Interviewer: The target is a DUF2383 domain-containing protein from Myxococcota, possibly just one domain of it.

Target sequence: MQNVQVTRTTAGNEIDQLNSFLRGEISAVETYRQVIDRLGSLPEAAELRDCMRSHEHRVMRLREEIQRRGGTAAESSGPWGAFVKMIEGGAKAFGPKAAIAVLEQGEDHGRNDYQRDLGALSREGKILVEQYLLPEQLRTHAVISRLKRMLP

Starting minibinder: MDELAEEIVELVRIGFEEYDRGRYEESEYYLEKAVERLEGASEEQLEAIHEIGKNPEKYLKNPDAQGFFQALAILTKPSEQ

Backbone model:
Amino acid sequence: MQNVQVTRTTAGNEIDQLNSFLRGEISAVETYRQVIDRLGSLPEAAELRDCMRSHEHRVMRLREEIQRRGGTAAESSGPWGAFVKMIEGGAKAFGPKAAIAVLEQGEDHGRNDYQRDLGALSREGKILVEQYLLPEQLRTHAVISRLKRMLP
Amino acid sequence: MDELAEEIVELVRIGFEEYDRGRYEESEYYLEKAVERLEGASEEQLEAIHEIGKNPEKYLKNPDAQGFFQALAILTKPSEQ
Repeated sequence: MQNVQVTRTTAGNEIDQLNSFLRGEISAVETYRQVIDRLGSLPEAAELRDCMRSHEHRVMRLREEIQRRGGTAAESSGPWGAFVKMIEGGAKAFGPKAAIAVLEQGEDHGRNDYQRDLGALSREGKILVEQYLLPEQLRTHAVISRLKRMLP
Repeated sequence: MDELAEEIVELVRIGFEEYDRGRYEESEYYLEKAVERLEGASEEQLEAIHEIGKNPEKYLKNPDAQGFFQALAILTKPSEQ
């Protein structure tokens, strides 16, 4: 691994950006878990679990990268974590179509995160995004979009 | 625009602004407040939310905030039998 000399501001910004990605992925895992708990008997549940596993692996990878760089990995979810509370404690019923649509909105958010200006990232950080995080994000997005279109 | 709908738009906007500034606890507060306010909403108030959800870019500049608002609108639609 090439040791890149970065300024204090640049190094701190990269860890902050990686943690932003991590919080988003934690939110995704939690949201998938809640949806799967409600839809687990449906045929679609197998693909949902596969998508959740991709997000879980992304969480693990981001934590490792942050720790390797000397940072502290975030433990809290991102903005989408608010939906976990709505799903857990809400009195309103929702069906599979609404649940999948919410997952797609979260997948859109994750895709936008990985496609926006990554100026805070080092060359190695950009490689992590381009070679792993974004491809997996695009894959799970495509799975969820297909599932959404297949529901009535 | 309905007063509740305006409040939800504002809470979502602020929530994402705080997130972009790295103020994660504040972000969580505002976004969870938006969710909480919708739990007691009347049918008429929810109709305003759903209408905004059709074109959220007219009310929110941040694309992520737009997506969040759309998800709120989706989850508050009445279930069909």

Designer: The structures and binding effects described here may be plausible, but all are computed rather than measured.

Interviewer: The first step pairs Phe16→Tyr in the binder's helix 1 with Leu38→Ile in helix 2. What happens?

Designer: Computed binding is about the same. Tyr16 rests against the target's Pro79, as phenylalanine does, and Ile38 grazes target Met86, where leucine has no lasting contact. Both swaps largely preserve the side chain's character, and neither is kept.

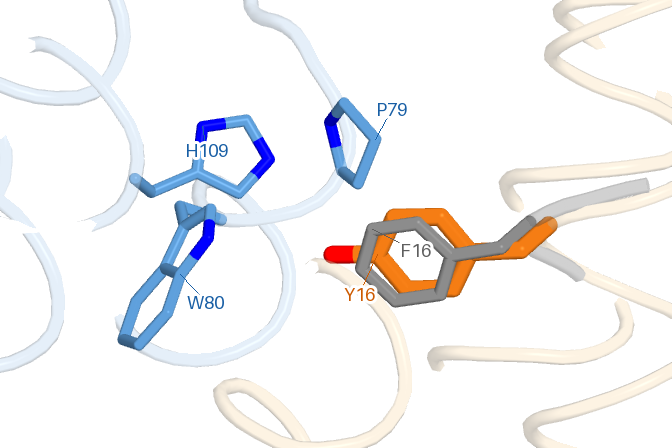
Phe16→Tyr near target Pro79, Trp80 and His109, with the old side chain gray, the new one orange and target residues blue. Each close-up shows one of several predicted models, with close polar atoms joined by dashes; the description keeps to bonds found in a majority of the models.

Interviewer: What about Leu75→Ile, in helix 4?

Designer: That gives a better predicted binder and becomes the best design so far. Both side chains meet the target's hydrophobic Phe83, Met86, Phe94 and Val102. Elsewhere, binder Leu72 leaves Phe83, while the binder's Glu28, Glu39 and Gly67 gain contacts with target Lys85, Ala91 and Gln105, respectively. Isoleucine branches closer to the backbone, so it may seat the helix a little differently.

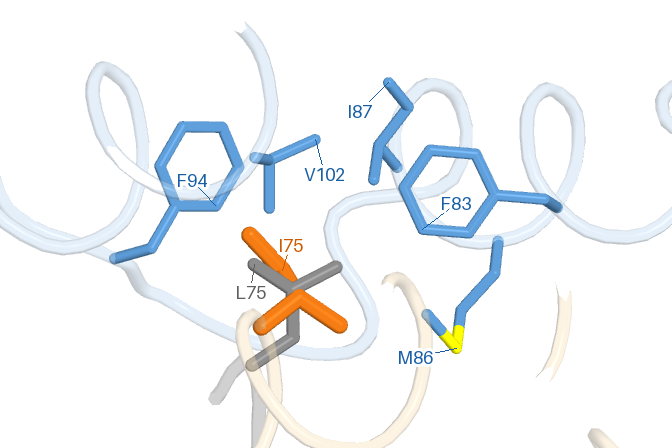
Leu75→Ile with target Phe83, Met86, Ile87, Phe94 and Val102.

Interviewer: And Tyr19→Trp in helix 1, together with Gly40→Glu in helix 2?

Designer: Computed binding goes up, and both carry forward. Trp19 gives up tyrosine's hydrogen bond to target Arg23 but still lies against Arg23, Gly78 and Pro79, a surface its broader ring may cover well. Position 40 has no stable target contact either way, though glutamate generally suits a helix better than glycine. Binder Ile75 also trades target Met86 for Ala98. Since the swaps arrive together, neither can claim the credit.

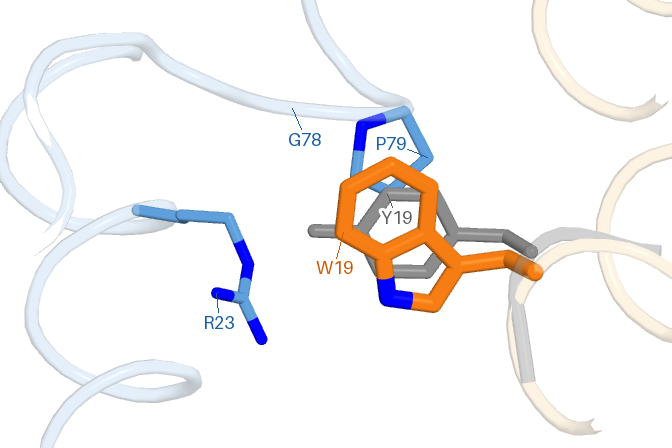
Tyr19→Trp with target Arg23, Gly78 and Pro79.

Interviewer: How does Gln70→Thr fare in helix 4?

Designer: Predicted binding holds steady. The shorter threonine touches target Gln105 just as glutamine does, so length seems to matter little at this stage. Gln70 stays.

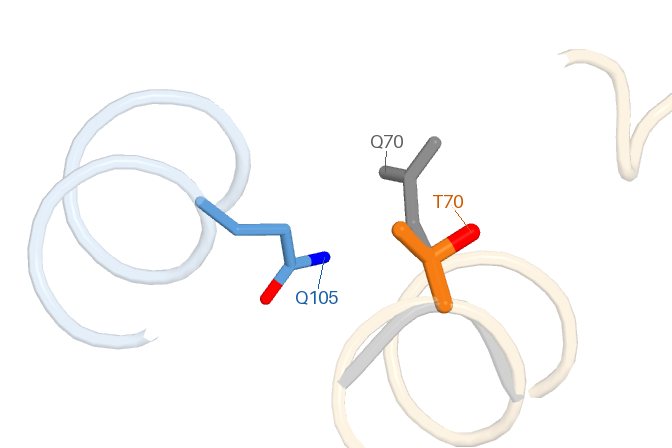
Gln70→Thr beside target Gln105.

Interviewer: What does its neighbor, Ala71→Lys, do?

Designer: It makes a better predicted binder, now the best design so far. Alanine reaches only target Phe83, whereas lysine lies along Trp80, Phe83 and Gln105 and hydrogen-bonds to Gln105. Its hydrocarbon stem and polar tip probably suit this border between aromatic and polar surface. The binder's Gln70 also gains a hydrogen bond to Gln105, and its Phe16 and Ile75 pick up target Trp80 and Phe83, respectively.

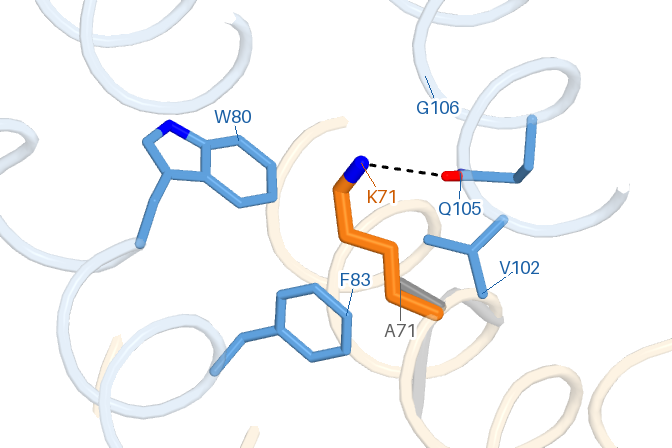
Ala71→Lys with target Trp80, Phe83, Val102, Gln105 and Gly106.

Interviewer: Arg21→Glu reverses a charge in helix 1. What follows?

Designer: There is no real change in computed binding. Neither residue holds a contact with the target, which may be why the charge makes so little difference. Arg21 remains.

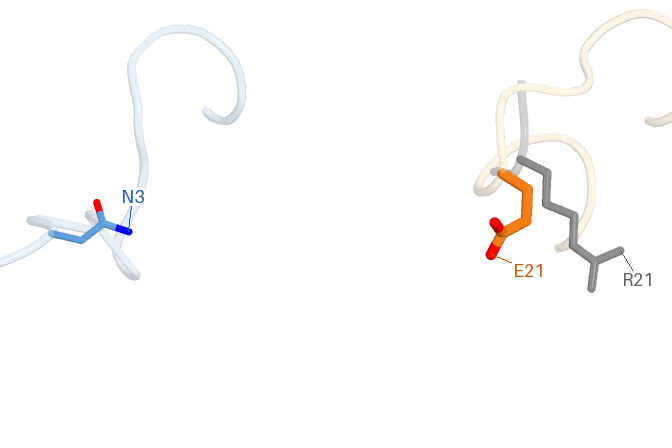
Arg21→Glu with target Asn3.

Interviewer: And Val35→Tyr, in helix 2?

Designer: Computed binding goes down. Valine touches target Ala82 and Met86, while tyrosine keeps only Met86. Binder Leu31 takes up Ala82, but Lys71 loses its hydrogen bond to target Gln105, among other changes. The ring is probably too bulky here and disturbs the fit farther away, so Val35 stays.

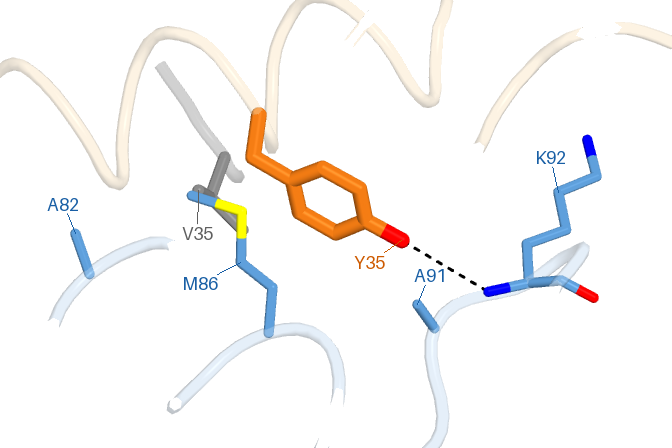
Val35→Tyr with target Ala82, Met86, Ala91 and Lys92.

Interviewer: What comes of Asp64→Leu, in helix 4?

Designer: The result is a poorer predicted binder, and it is dropped. Aspartate touches target Trp80 and hydrogen-bonds to His109, though it sits near the target's similarly charged Asp113. Leucine removes that repulsion and keeps Trp80, but cannot make the hydrogen bond. I infer that the bond is worth more than relief from the like charge.

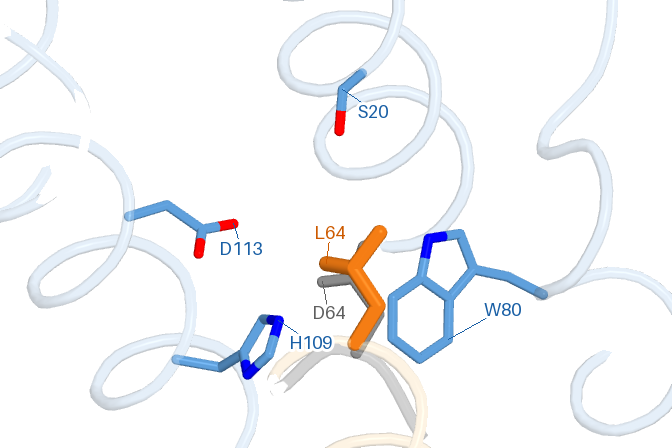
Asp64→Leu with target Ser20, Trp80, His109 and Asp113.

Interviewer: How about Asp20→Tyr, in helix 1?

Designer: Predicted binding stays level, so Asp20 is retained. Neither side chain settles against the target. Binder Glu39 loses its contact with target Ala91, as it also does with Val35→Tyr and Asp64→Leu. That loss costs nothing evident here, so it is unlikely to explain those declines.

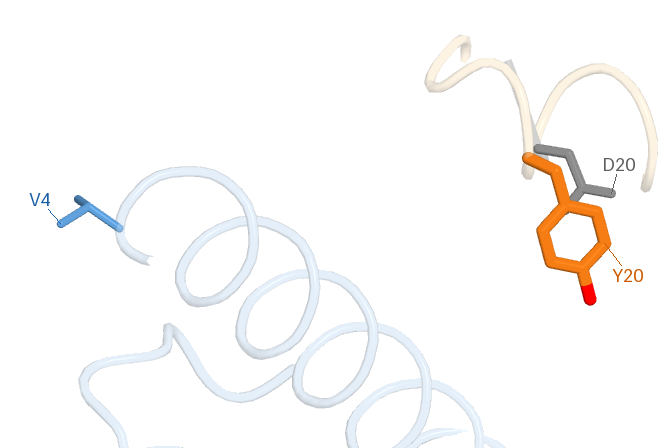
Asp20→Tyr with target Val4.

Interviewer: What does Arg21→His do in that helix?

Designer: Computed binding is essentially unchanged, and the swap is left behind. Like arginine and glutamate, histidine finds no lasting partner on the target, suggesting a tolerant position. Binder Glu39 again slips off target Ala91.

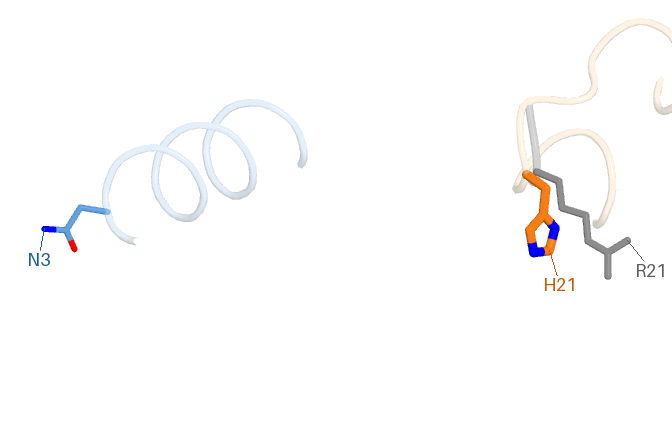
Arg21→His with target Asn3.

Interviewer: What happens with Leu31→Ala in helix 2, plus Lys61→Glu in a loop?

Designer: Computed binding goes down sharply, and both are discarded. Leucine leans on target Pro79, but alanine meets Trp80 instead, and the binder shifts its placement. Binder Asp64 loses target Trp80, and binder Phe68 loses target Ala82. Position 61 makes no consistent target contact either way. Removing leucine's bulk could leave a gap that the binder moves to fill, but the charge reversal cannot be ruled out as a cause.

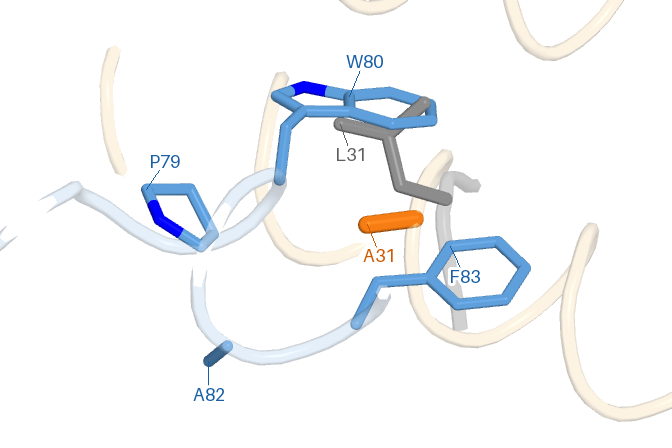
Leu31→Ala with target Pro79, Trp80, Ala82 and Phe83.

Interviewer: And Glu32→Asp, in helix 2?

Designer: It is neither a better nor a poorer predicted binder. The shorter acid still forms the salt bridge with target Lys85, so either length seems to serve. Binder Phe16 loses target Trp80 without apparent cost. Glu32 stays.

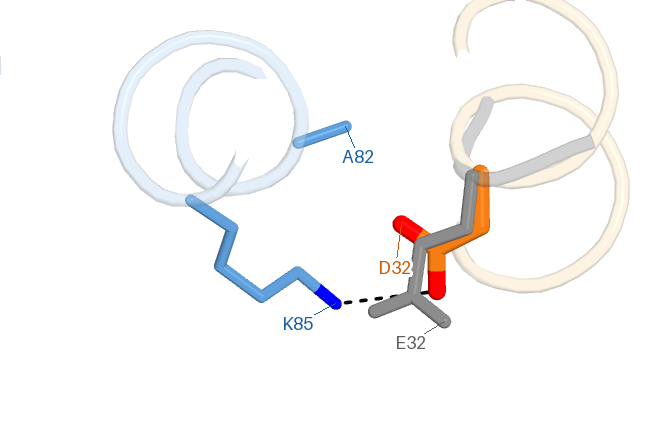
Glu32→Asp with target Ala82 and Lys85.

Interviewer: How does Leu38→Val turn out, farther along that helix?

Designer: Computed binding hardly moves, and leucine remains. It only brushes target Met86, and valine brushes Met86 and Lys92. Such glancing contacts probably contribute little, consistent with the earlier step that includes isoleucine here.

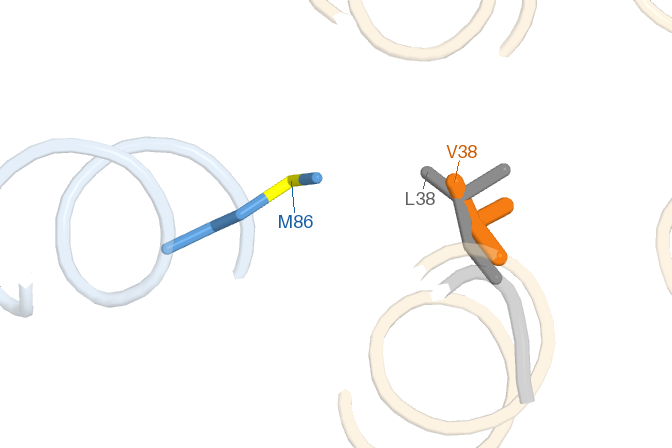
Leu38→Val beside target Met86.

Interviewer: What about Leu72→Phe, in helix 4?

Designer: The two are comparable predicted binders, so Leu72 stays. Leucine touches target Met86, and phenylalanine adds Phe83. Binder Leu38 also settles against Met86, while binder Ile75 loses target Ala98. The ring appears to fit, but the gains and loss may offset each other.

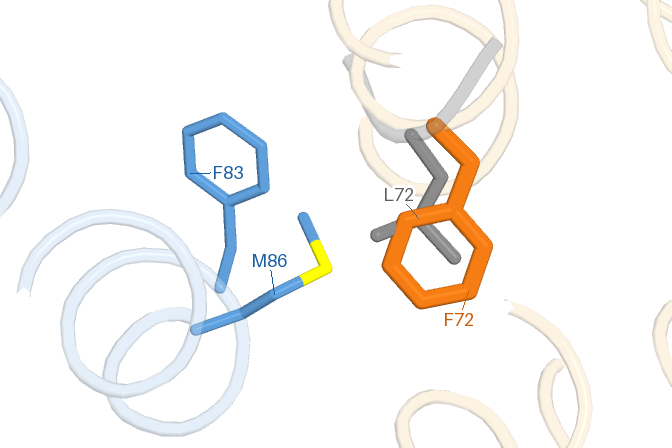
Leu72→Phe with target Phe83 and Met86.

Interviewer: What is the effect of Arg13→Glu, in helix 1?

Designer: Predicted binding is much as before. Neither residue engages the target in a sustained way, so the reversed charge probably has little to act on. Arg13 is kept.

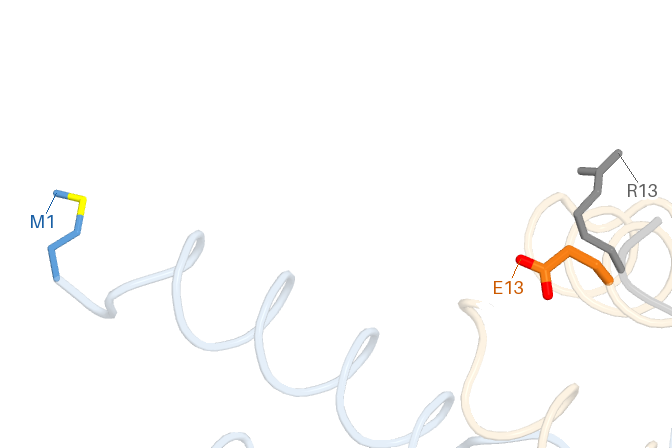
Arg13→Glu with target Met1.

Interviewer: And Phe68→Tyr, in helix 4?

Designer: That is a far poorer predicted binder, and it is not kept. Phenylalanine nestles among target Trp80, Ala82 and Phe83, while tyrosine loses Ala82. Binder Val35 loses Ala82 too, and the hydrogen bonds from the binder's Gly67 backbone and Lys71 to target Gln105 disappear. The added hydroxyl likely finds neither room nor a partner in this hydrophobic spot, pushing the helix out of position.

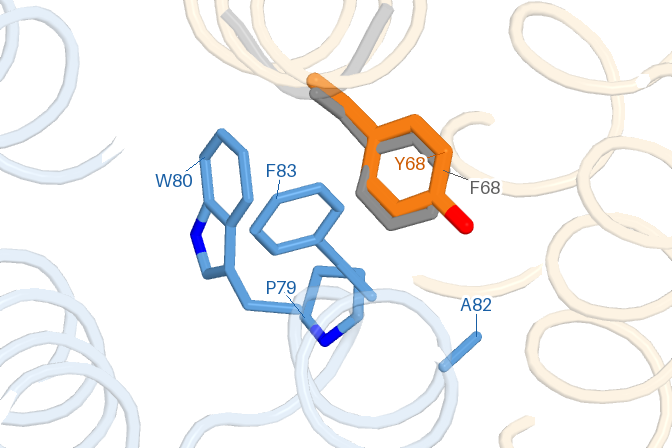
Phe68→Tyr with target Pro79, Trp80, Ala82 and Phe83.

Interviewer: Which design comes out best overall?

Designer: The one carrying Tyr19→Trp, Gly40→Glu, Ala71→Lys and Leu75→Ile. It is a far better predicted binder than the start, and its interface is modelled with confidence.

Final sequence: MDELAEEIVELVRIGFEEWDRGRYEESEYYLEKAVERLEEASEEQLEAIHEIGKNPEKYLKNPDAQGFFQKLAIITKPSEQ

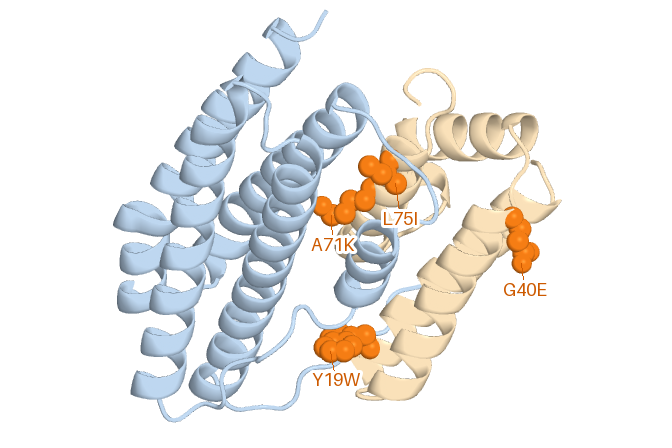
The final complex, with the target pale blue, the binder pale orange and side chains that differ from the start as orange spheres.

Interviewer: So what does this target want from a binder?

Designer: The predictions favor closely fitted hydrophobic side chains over the target's Pro79, Trp80, Ala82, Phe83 and Met86. On the binder, that means phenylalanine at 68, a compact valine at 35 and probably leucine's bulk at 31. Isoleucine is preferred to leucine at 75, facing target Phe83, Phe94, Ala98 and Val102. Aromatic rings at 16 and 19 cover target Pro79, though the case for Trp19 rests on a paired swap.

Around that core, they favor polar partners: Lys71 reaching past the target's aromatic rings to Gln105, Asp64 bonding to target His109, and either acid at 32 facing target Lys85. Binder positions 13, 20, 21, 38, 70 and 72 tolerate the swaps tried without a computed gain. The predictions argue against a hydroxyl on the ring at 68, a bulky ring at 35, a hydrophobic replacement for Asp64, and shrinking Leu31 while reversing the charge at 61.